Molecular recognition of a DUF4435 domain by a minibinder

A surface made of helix ends and loops asks a binder to cover nonpolar side chains while satisfying the charges and exposed backbone beside them. The site on this bacterial DUF4435 domain-containing protein posed that problem for a 94-residue minibinder. Every structure and binding outcome described here came from computation, not experiment.

Target sequence: MGTNSIKSNLSKETAISQIKLSLGADIKKENMIIVVEGQDDIKFLRKFCKPNTKIFESYSGKQGVEEIICSKIINDFRVIGIRDKDYCNTPIYNRIFFYDKCCLEMMILSFDEIFESLYSEFYNGKINSYELKELIFKELYKISITRKYNEENGLSIKFSGLNFNNLITNDKLELPTFINELKKINSGKYIPNFERLLNSKVEEEVDYFNITNGHDFLYFFKTICDKSKNNTTGISKDAIPSALRTSFSKIHFKLTKLYQTTKEYCKNNTLYLWDC

Starting binder: GIDDLSDDELEAAFRRIISLAEELDAIDDPEESERFLRENADFVGRFFFGGDLDADFDEEVLKDIARRFGIDVDEDIYDKMFVLWARTRRLLRQ

Predicted complex (target, then binder):
């Protein structure tokens, strides 16, 4: 049976060749290159970078970022990776930087006024802004600790494709339905009973921004907002992510640890990345 | 692999896997759990993988072994064996 290995290798080779070509074209060695997981990262970062900074999407999400930066094939201080932290506690490599908190979306949402803006734009129900945010975090917590357990133990269970329209009834997450959805997504693979596995491992004090998957939060929020509008047409898939990114200003960015650590990296290597 | 084991050897190995799965689950300290995995990697690896780290976890094979020897294995123990399997595989692939 043919595999994706040939296509994956060509995609990896193409990404590396494009980066090497950009490095070679920069004769004065003045321009930085950022490798990121996806298009949303590019859209987010480009407004803070100097104009000549190039941002490349990796061929394979966060693993692709790591493979490019850590592979030694590209050994140049001008090339850095920026990726979601997820459940990592320490940097994997000194030229890879994390968004603050669990991921890009959680970094942005950690500024309280940004959720207020989303709330005002999209929600027409009776729950106040603070309580709605707390509800979403608390209901997602079961999924969040399952994702964390999966990653920390290398269980390789796939979470992409979860349908929150099916998971949420009366603004509550239905755990048996969540398990059934995981079984569907992972057809032919063993799925343990996470409720039993995690019952004794729940943490008492949780900073939800450090554990919550950003796509889960936005999907849950969209689902609740759609129900609050009495509309026949839901919010477009891209509306909330786009509003999230556009609400985040240069003033917010300069307050992040990501900004401060990358600025220090650039200072130490006589490089210039940000135009804030 | 386990295909080469006598019945007595297979039963002893299976009971040891159950014990190791339970012990791993009881370890809260990450450094201690990694040490535990390294100490037992050869045995666990031979039991689950033989020579094929790409093989999936097969609960039905484990249930067949349990049935063969009349061992009553709770469902949560299969979950713990899965975790032992997964973490050992990750270690051996390094």
């Amino acid at each position: 049976m043919g595999t994706n290995s040939i296509k994956s290798n060509l995609s990896k080779e193409t990404a590396i060749s494009q980066i090497k070509l950009s490095l070679g074209a920069d004769i004065k060695k003045e321009n930085m290159i950022i490798v990121v997981e996806g298009q949303d990262d590019i859209k987010f970062l480009r407004k803070f970078c100097k104009p000549n900074t190039k941002i490349f999407e990796s061929y394979s999400g966060k693993q692709g970022v790591e493979e490019i930066i850590c592979s030694k094939i590209i050994n140049d201080f001008r090339v850095i990776g920026i990726r979601d932290k997820d459940y990592c506690n320490t940097p994997i490599y000194n030229r890879i930087f994390f968004y603050d908190k669990c991921c890009l979306e959680m970094m942005i949402l950690s500024f309280d006024e940004i959720f207020e803006s989303l709330y005002s734009e999209f929600y027409n129900g009776k729950i106040n802004s603070y309580e709605l945010k707390e509800l979403i975090f608390k209901e997602l917590y079961k999924i969040s600790i399952t994702r964390k357990y999966n990653e920390e133990n290398g269980l390789s269970i796939k979470f992409s494709g979860l349908n929150f329209n099916n998971l949420i009834t009366n603004d509550k997450l239905e755990l048996p339905t969540f398990i059934n959805e995981l079984k569907k997504i992972n057809s032919g693979k063993y799925i343990p009973n996470f409720e039993r596995l995690l019952n004794s491992k729940v943490e008492e004090e949780v900073d939800y921004f450090n554990i919550t998957n950003g796509h889960d939060f936005l999907y849950f929020f969209k689902t609740i907002c759609d129900k609050s509008k009495n509309n026949t047409t839901g919010i477009s898939k891209d509306a909330i992510p786009s509003a999230l990114r556009t609400s985040f200003s240069k003033i917010h960015f300069k307050l992040t640890k990501l900004y401060q650590t990358t600025k220090e990296y650039c200072k130490n290597n006589t490089l210039y990345l940000w135009d804030c | 692999g386990i295909d080469d084991l006598s019945d007595d050897e297979l039963e002893a190995a299976f009971r040891r896997i159950i014990s190791l799965a339970e012990e791993l689950d009881a370890i809260d300290d990450p450094e201690e759990s990694e040490r535990f995995l390294r100490e037992n990697a050869d045995f666990v690896g031979r039991f689950f993988f033989g020579g094929d780290l790409d093989a999936d976890f097969d609960e039905e094979v484990l249930k067949d072994i349990a049935r063969r020897f009349g061992i009553d294995v709770d469902e949560d123990i299969y979950d713990k064996m899965f975790v032992l399997w997964a973490r050992t595989r990750r270690l051996l692939r390094q």

The target presented two neighboring stretches, Y149 to S156 and K189 to L197. The binder met them mainly with helix 4, assisted by loop residue F57 and by E59 in helix 3. All substitutions were in the binder, and each design was compared with the baseline, the best design up to that point.

1. F82→Y and R90→Q were made together. F82 had packed against target L155, Y190 and P192, while R90 had hydrogen-bonded to the backbone of target E151 and E152 and lain against N153 and G154. The design was predicted to bind far worse. Y82 kept its packing and added a hydrogen bond to the L155 backbone, but Q90 only grazed G154, suggesting that the loss at 90 outweighed any gain.

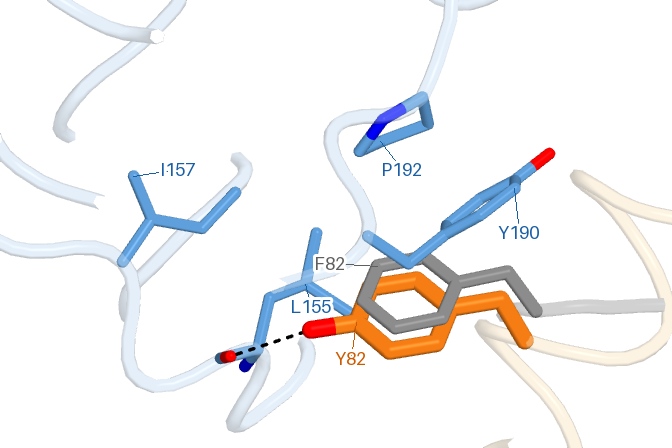
F82→Y beside target L155, I157, Y190 and P192, with the old side chain gray, the new one orange and target residues blue. Throughout, dashed lines are the polar contacts of just the one model drawn; the text counts only contacts that most of the models share.

2. This design combined F57→I, E75→P and R89→V. F57 had rested on target Y190, E75 had brushed Y190 and R196, and R89 had brushed S156. Predicted binding was far worse, and no reliable pose emerged. Proline may have disturbed helix 4, though the three effects could not be separated.

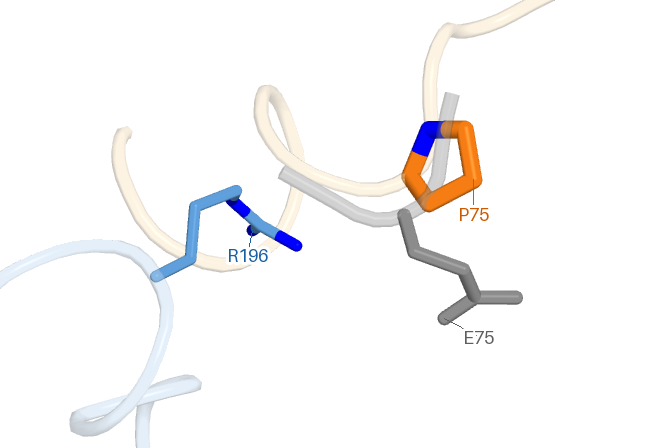
E75→P near target R196.

3. F57→Y, F82→L and R89→N altered both phenylalanines flanking target Y190 and the arginine near target S156. The binder was predicted to bind far worse and could not be placed with confidence. Leucine may have been a poor stand-in for a flat ring, but the cause remained unresolved.

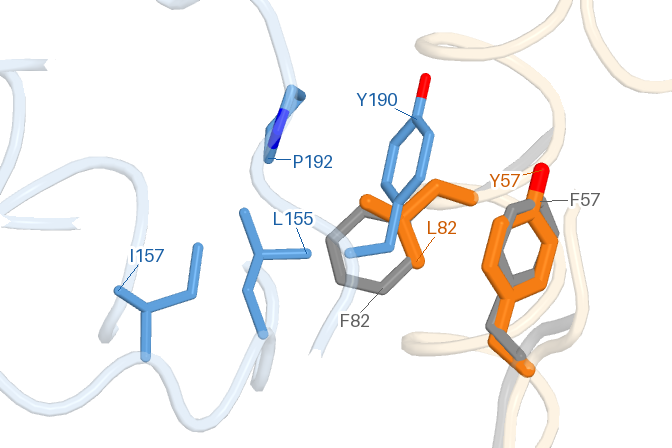
F82→L and F57→Y, laid onto the earlier pose, with target L155, I157, Y190 and P192.

4. F57→L was paired with D76→E, at positions that had packed on target Y190 and R196, respectively. The pair was predicted to bind worse. E76 still touched R196, and binder E75 gained a salt bridge to it, but L57 scarcely reached Y190. Binder D79 and V83 also lost their packing on target L197 and Y149. Reduced packing probably cost more than the salt bridge returned.

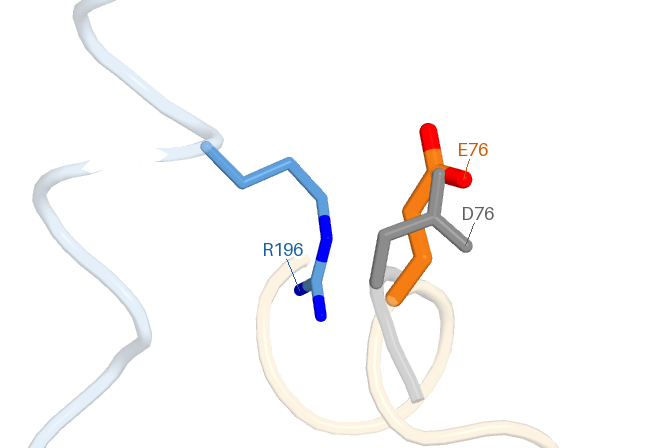
D76→E beside target R196.

5. R90→S alone replaced the arginine that had bonded to the backbone of target E151 and E152. Binding was predicted to be far worse. Serine retained only a glancing contact with target G154 and was apparently too short to supply either the hydrogen bonds or the packing.

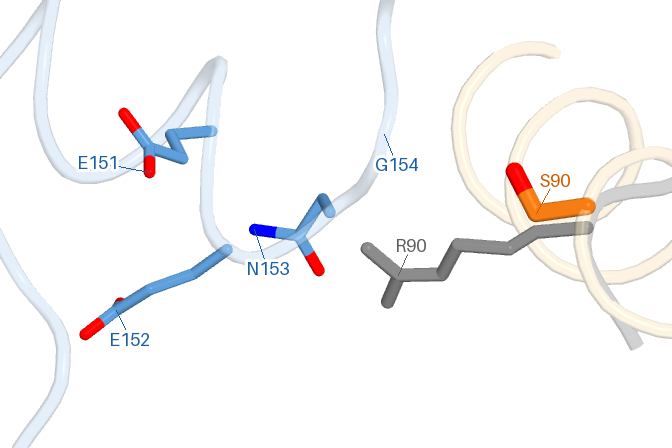
R90→S with target E151, E152, N153 and G154.

6. R87→L changed a side chain that had lain against target N153. The prediction was for far worse binding, with no dependable pose. A branched hydrocarbon may have suited this polar patch less well than flexible arginine.

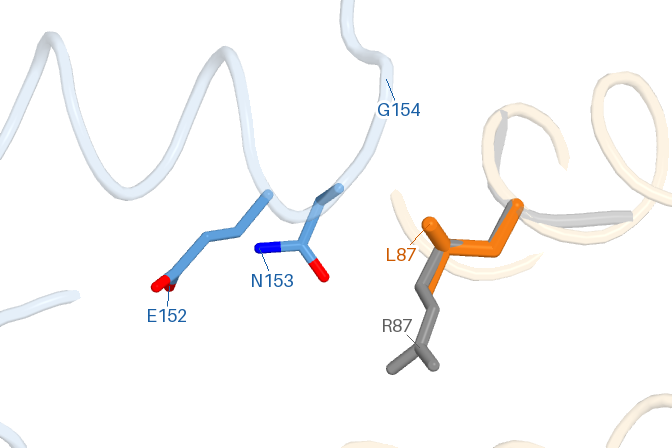
R87→L, laid onto the earlier pose, with target E152, N153 and G154.

7. F57→R put a charged chain in place of the ring on target Y190. This design was predicted to bind far worse, and its placement was uncertain. The result suggested that the phenyl ring mattered, either for covering Y190 or for shaping the binder's loop.

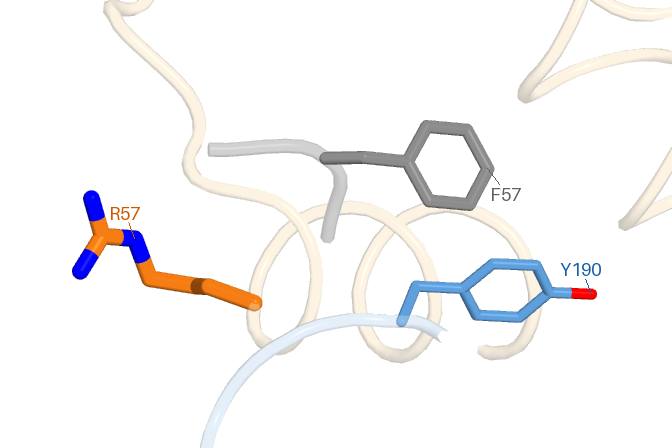
F57→R, laid onto the earlier pose, with target Y190.

8. D79→A, V83→I and R89→M came together. D79 had hydrogen-bonded to target Y190 and the N193 backbone, formed a salt bridge with R196, and packed on P192 and L197. V83 had touched target Y149 and N153, and R89 had skimmed S156. Far worse binding was predicted, without a credible pose. Removal of the well-connected carboxylate was the likeliest cause, although it was never tested alone.

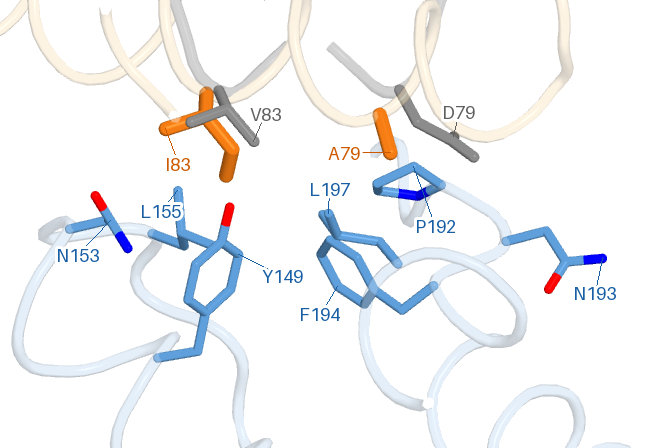
D79→A and V83→I with target Y149, N153, L155, P192, N193, F194 and L197.

9. D76→E, A86→G and R90→M changed residues that had contacted target R196, L155 and the E151–G154 segment, respectively. The design was predicted to bind better and became the baseline, carrying all three forward. E76 stayed on R196, G86 barely met the target, and M90 packed on N153 and G154 without arginine's hydrogen bonds. Although D79 lost target L197, binder Y78 gained packing on Y190, W85 on L155, and the R87 backbone bonded to that of N153. Removing the methyl group at 86 may have let the helix settle closer.

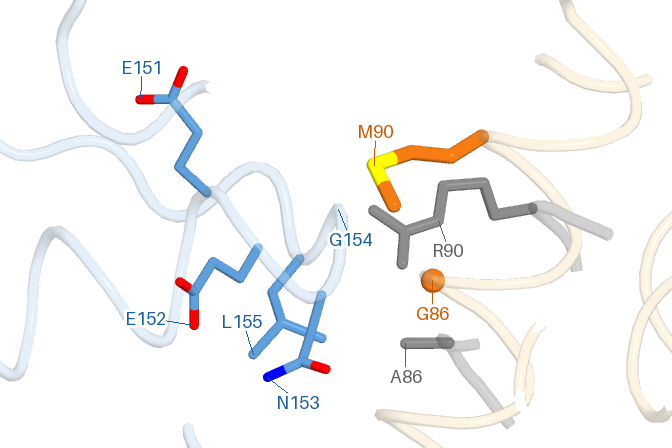
R90→M and A86→G with target E151, E152, N153, G154 and L155.

10. R89→S and M90→T shortened adjacent side chains. In the new baseline, R89 had hydrogen-bonded to target S156 and the G154 backbone, while M90 had covered N153 and G154. The variant was predicted to bind far worse and yielded no trustworthy pose. Both replacements probably lacked the reach to keep those contacts.

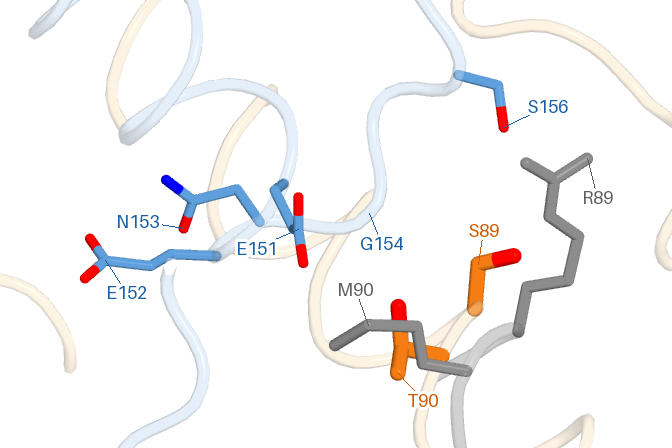
M90→T and R89→S with target E151, E152, N153, G154 and S156.

11. W85→S accompanied R87→L. W85 had packed on target L155, and R87 had met N153 through both packing and a backbone hydrogen bond. Predicted binding was far worse, with the pose unresolved. Because R87→L had already been damaging alone, the result said little about tryptophan itself.

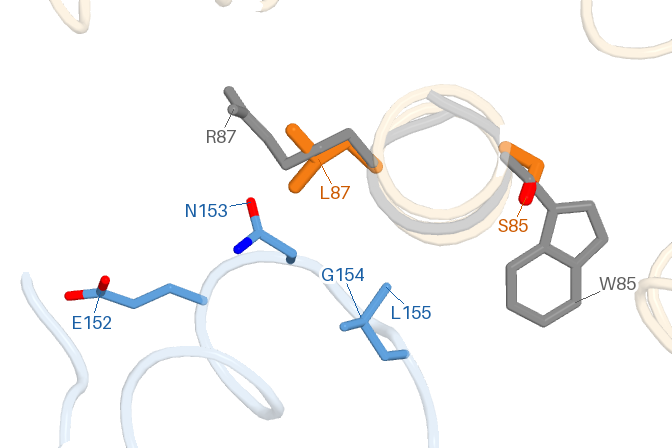
R87→L and W85→S, laid onto the earlier pose, with target E152, N153, G154 and L155.

12. F82→H exchanged the ring lying against target L155, Y190 and P192. The design was predicted to bind better, and H82 entered the baseline. Histidine packed on the same three residues, so the contacts did not explain the gain. A smaller, more polar ring may have fitted better near the exposed target backbone.

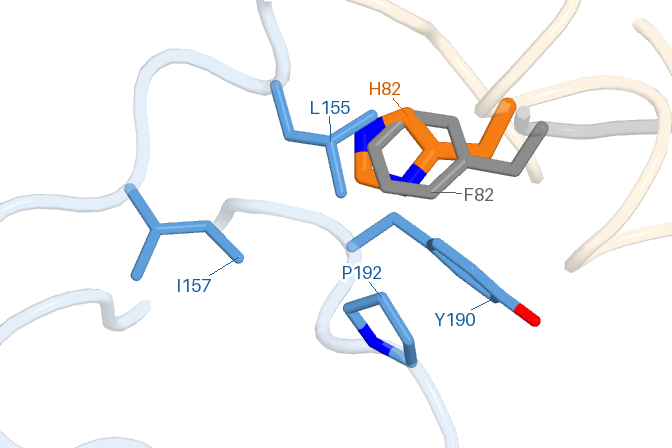
F82→H with target L155, I157, Y190 and P192.

13. F57→D, E76→G and M90→N replaced residues that had, respectively, packed on target Y190, grazed R196 and covered E152 to G154. The combination was predicted to bind far worse, and the pose shifted. D57 formed a backbone-to-backbone hydrogen bond with Y190, N90 bonded to the E151 backbone, and G76 had no steady contact. Binder D56 reached target K189 and R89 bonded to the G154 backbone, but Y78 left Y190, and D79 lost its backbone bond to Y190 and its packing on P192. The new polar contacts apparently did not repay the lost packing.

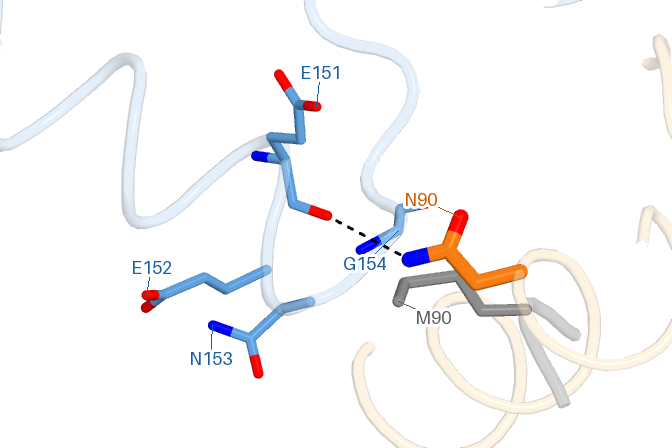
M90→N with target E151, E152, N153 and G154.

14. A55→R and E59→V changed a loop residue with no steady target contact and a helix 3 residue that had packed on target Y190. Better binding was predicted, and both joined the baseline. R55 remained clear of the target and V59 stayed on Y190, while Y78's packing and D79's backbone bond to that tyrosine disappeared. The contacts offered no clear explanation, although uncharged valine may have been a better neighbor for the ring.

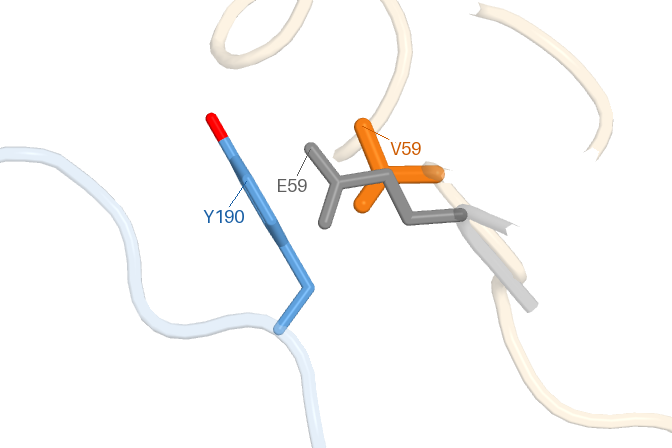
E59→V beside target Y190.

15. V59→K and M90→Q altered the residues resting on target Y190 and on N153 and G154. This design was predicted to bind far worse. K59 still touched Y190, and Q90 bonded to the target E151 backbone and kept G154 but lost N153. Charge beside the tyrosine, reduced packing at 90, or both could have been responsible.

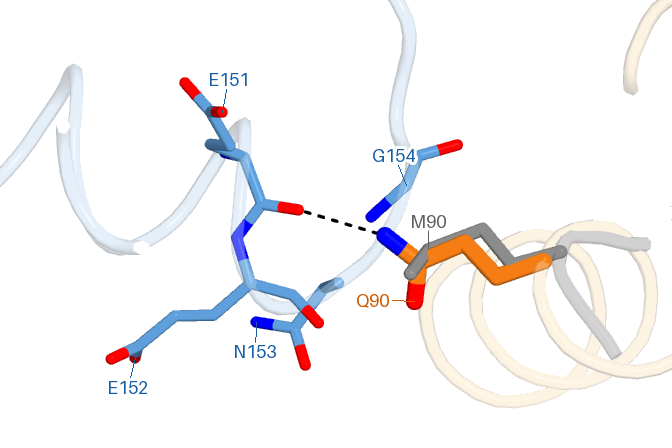
M90→Q with target E151, E152, N153 and G154.

16. G86→A restored a methyl group where glycine had only skimmed target N153 and G154. The design was predicted to bind far worse. A86 packed on target L155, but W85 lost that leucine and R87 lost its backbone bond to N153. This reversed two gains of design 9, supporting the inference that glycine allowed a closer approach.

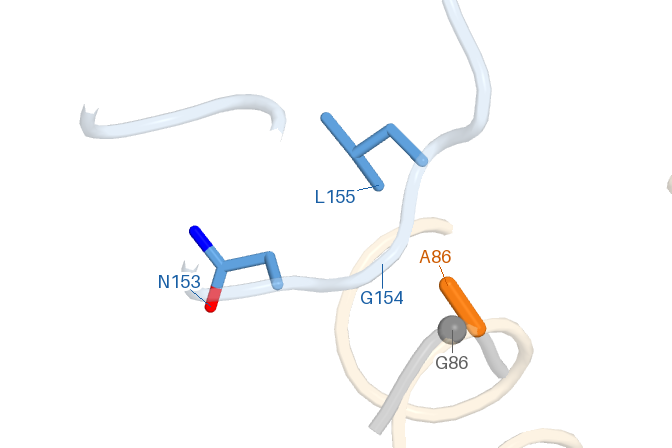
G86→A with target N153, G154 and L155.

Design 14 was the best overall, carrying A55→R, E59→V, D76→E, F82→H, A86→G and R90→M. It was predicted to bind far better than the starting binder, with a confidently modelled interface.

Final binder: GIDDLSDDELEAAFRRIISLAEELDAIDDPEESERFLRENADFVGRFFFGGDLDRDFDVEVLKDIARRFGIDVDEEIYDKMHVLWGRTRMLLRQ

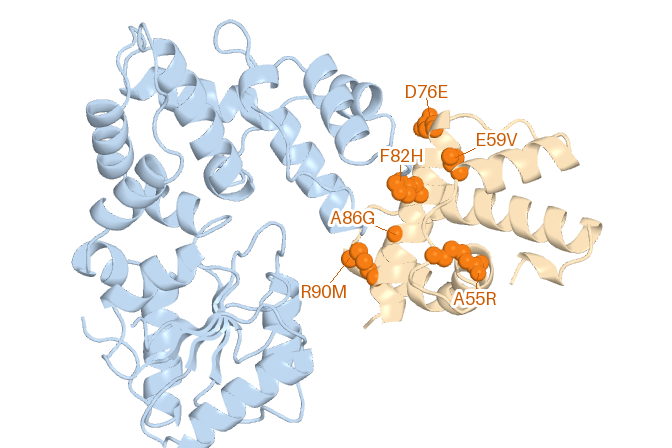
The final complex, with the target pale blue, the binder pale orange and side chains that differ from the start shown as orange spheres.

The predictions favored a binder that surrounded target Y190 with phenylalanine at 57, a compact ring such as histidine at 82 and, less certainly, valine at 59. Aspartate at 79 linked target Y190, N193 and R196, with E76 alongside R196. Against the target's N153–S156 segment, they favored glycine at 86, apparently making room for W85 on L155 and for R87's backbone bond to N153. V83 and R87 packed on N153, R89 reached S156, and a long side chain at 90, methionine in the best design, covered N153 and G154. The clearest things to avoid were arginine at 57, leucine at 87, serine at 90 and, in the final setting, even alanine at 86. Designs that gained hydrogen bonds or a salt bridge while giving up packing were generally predicted to bind worse.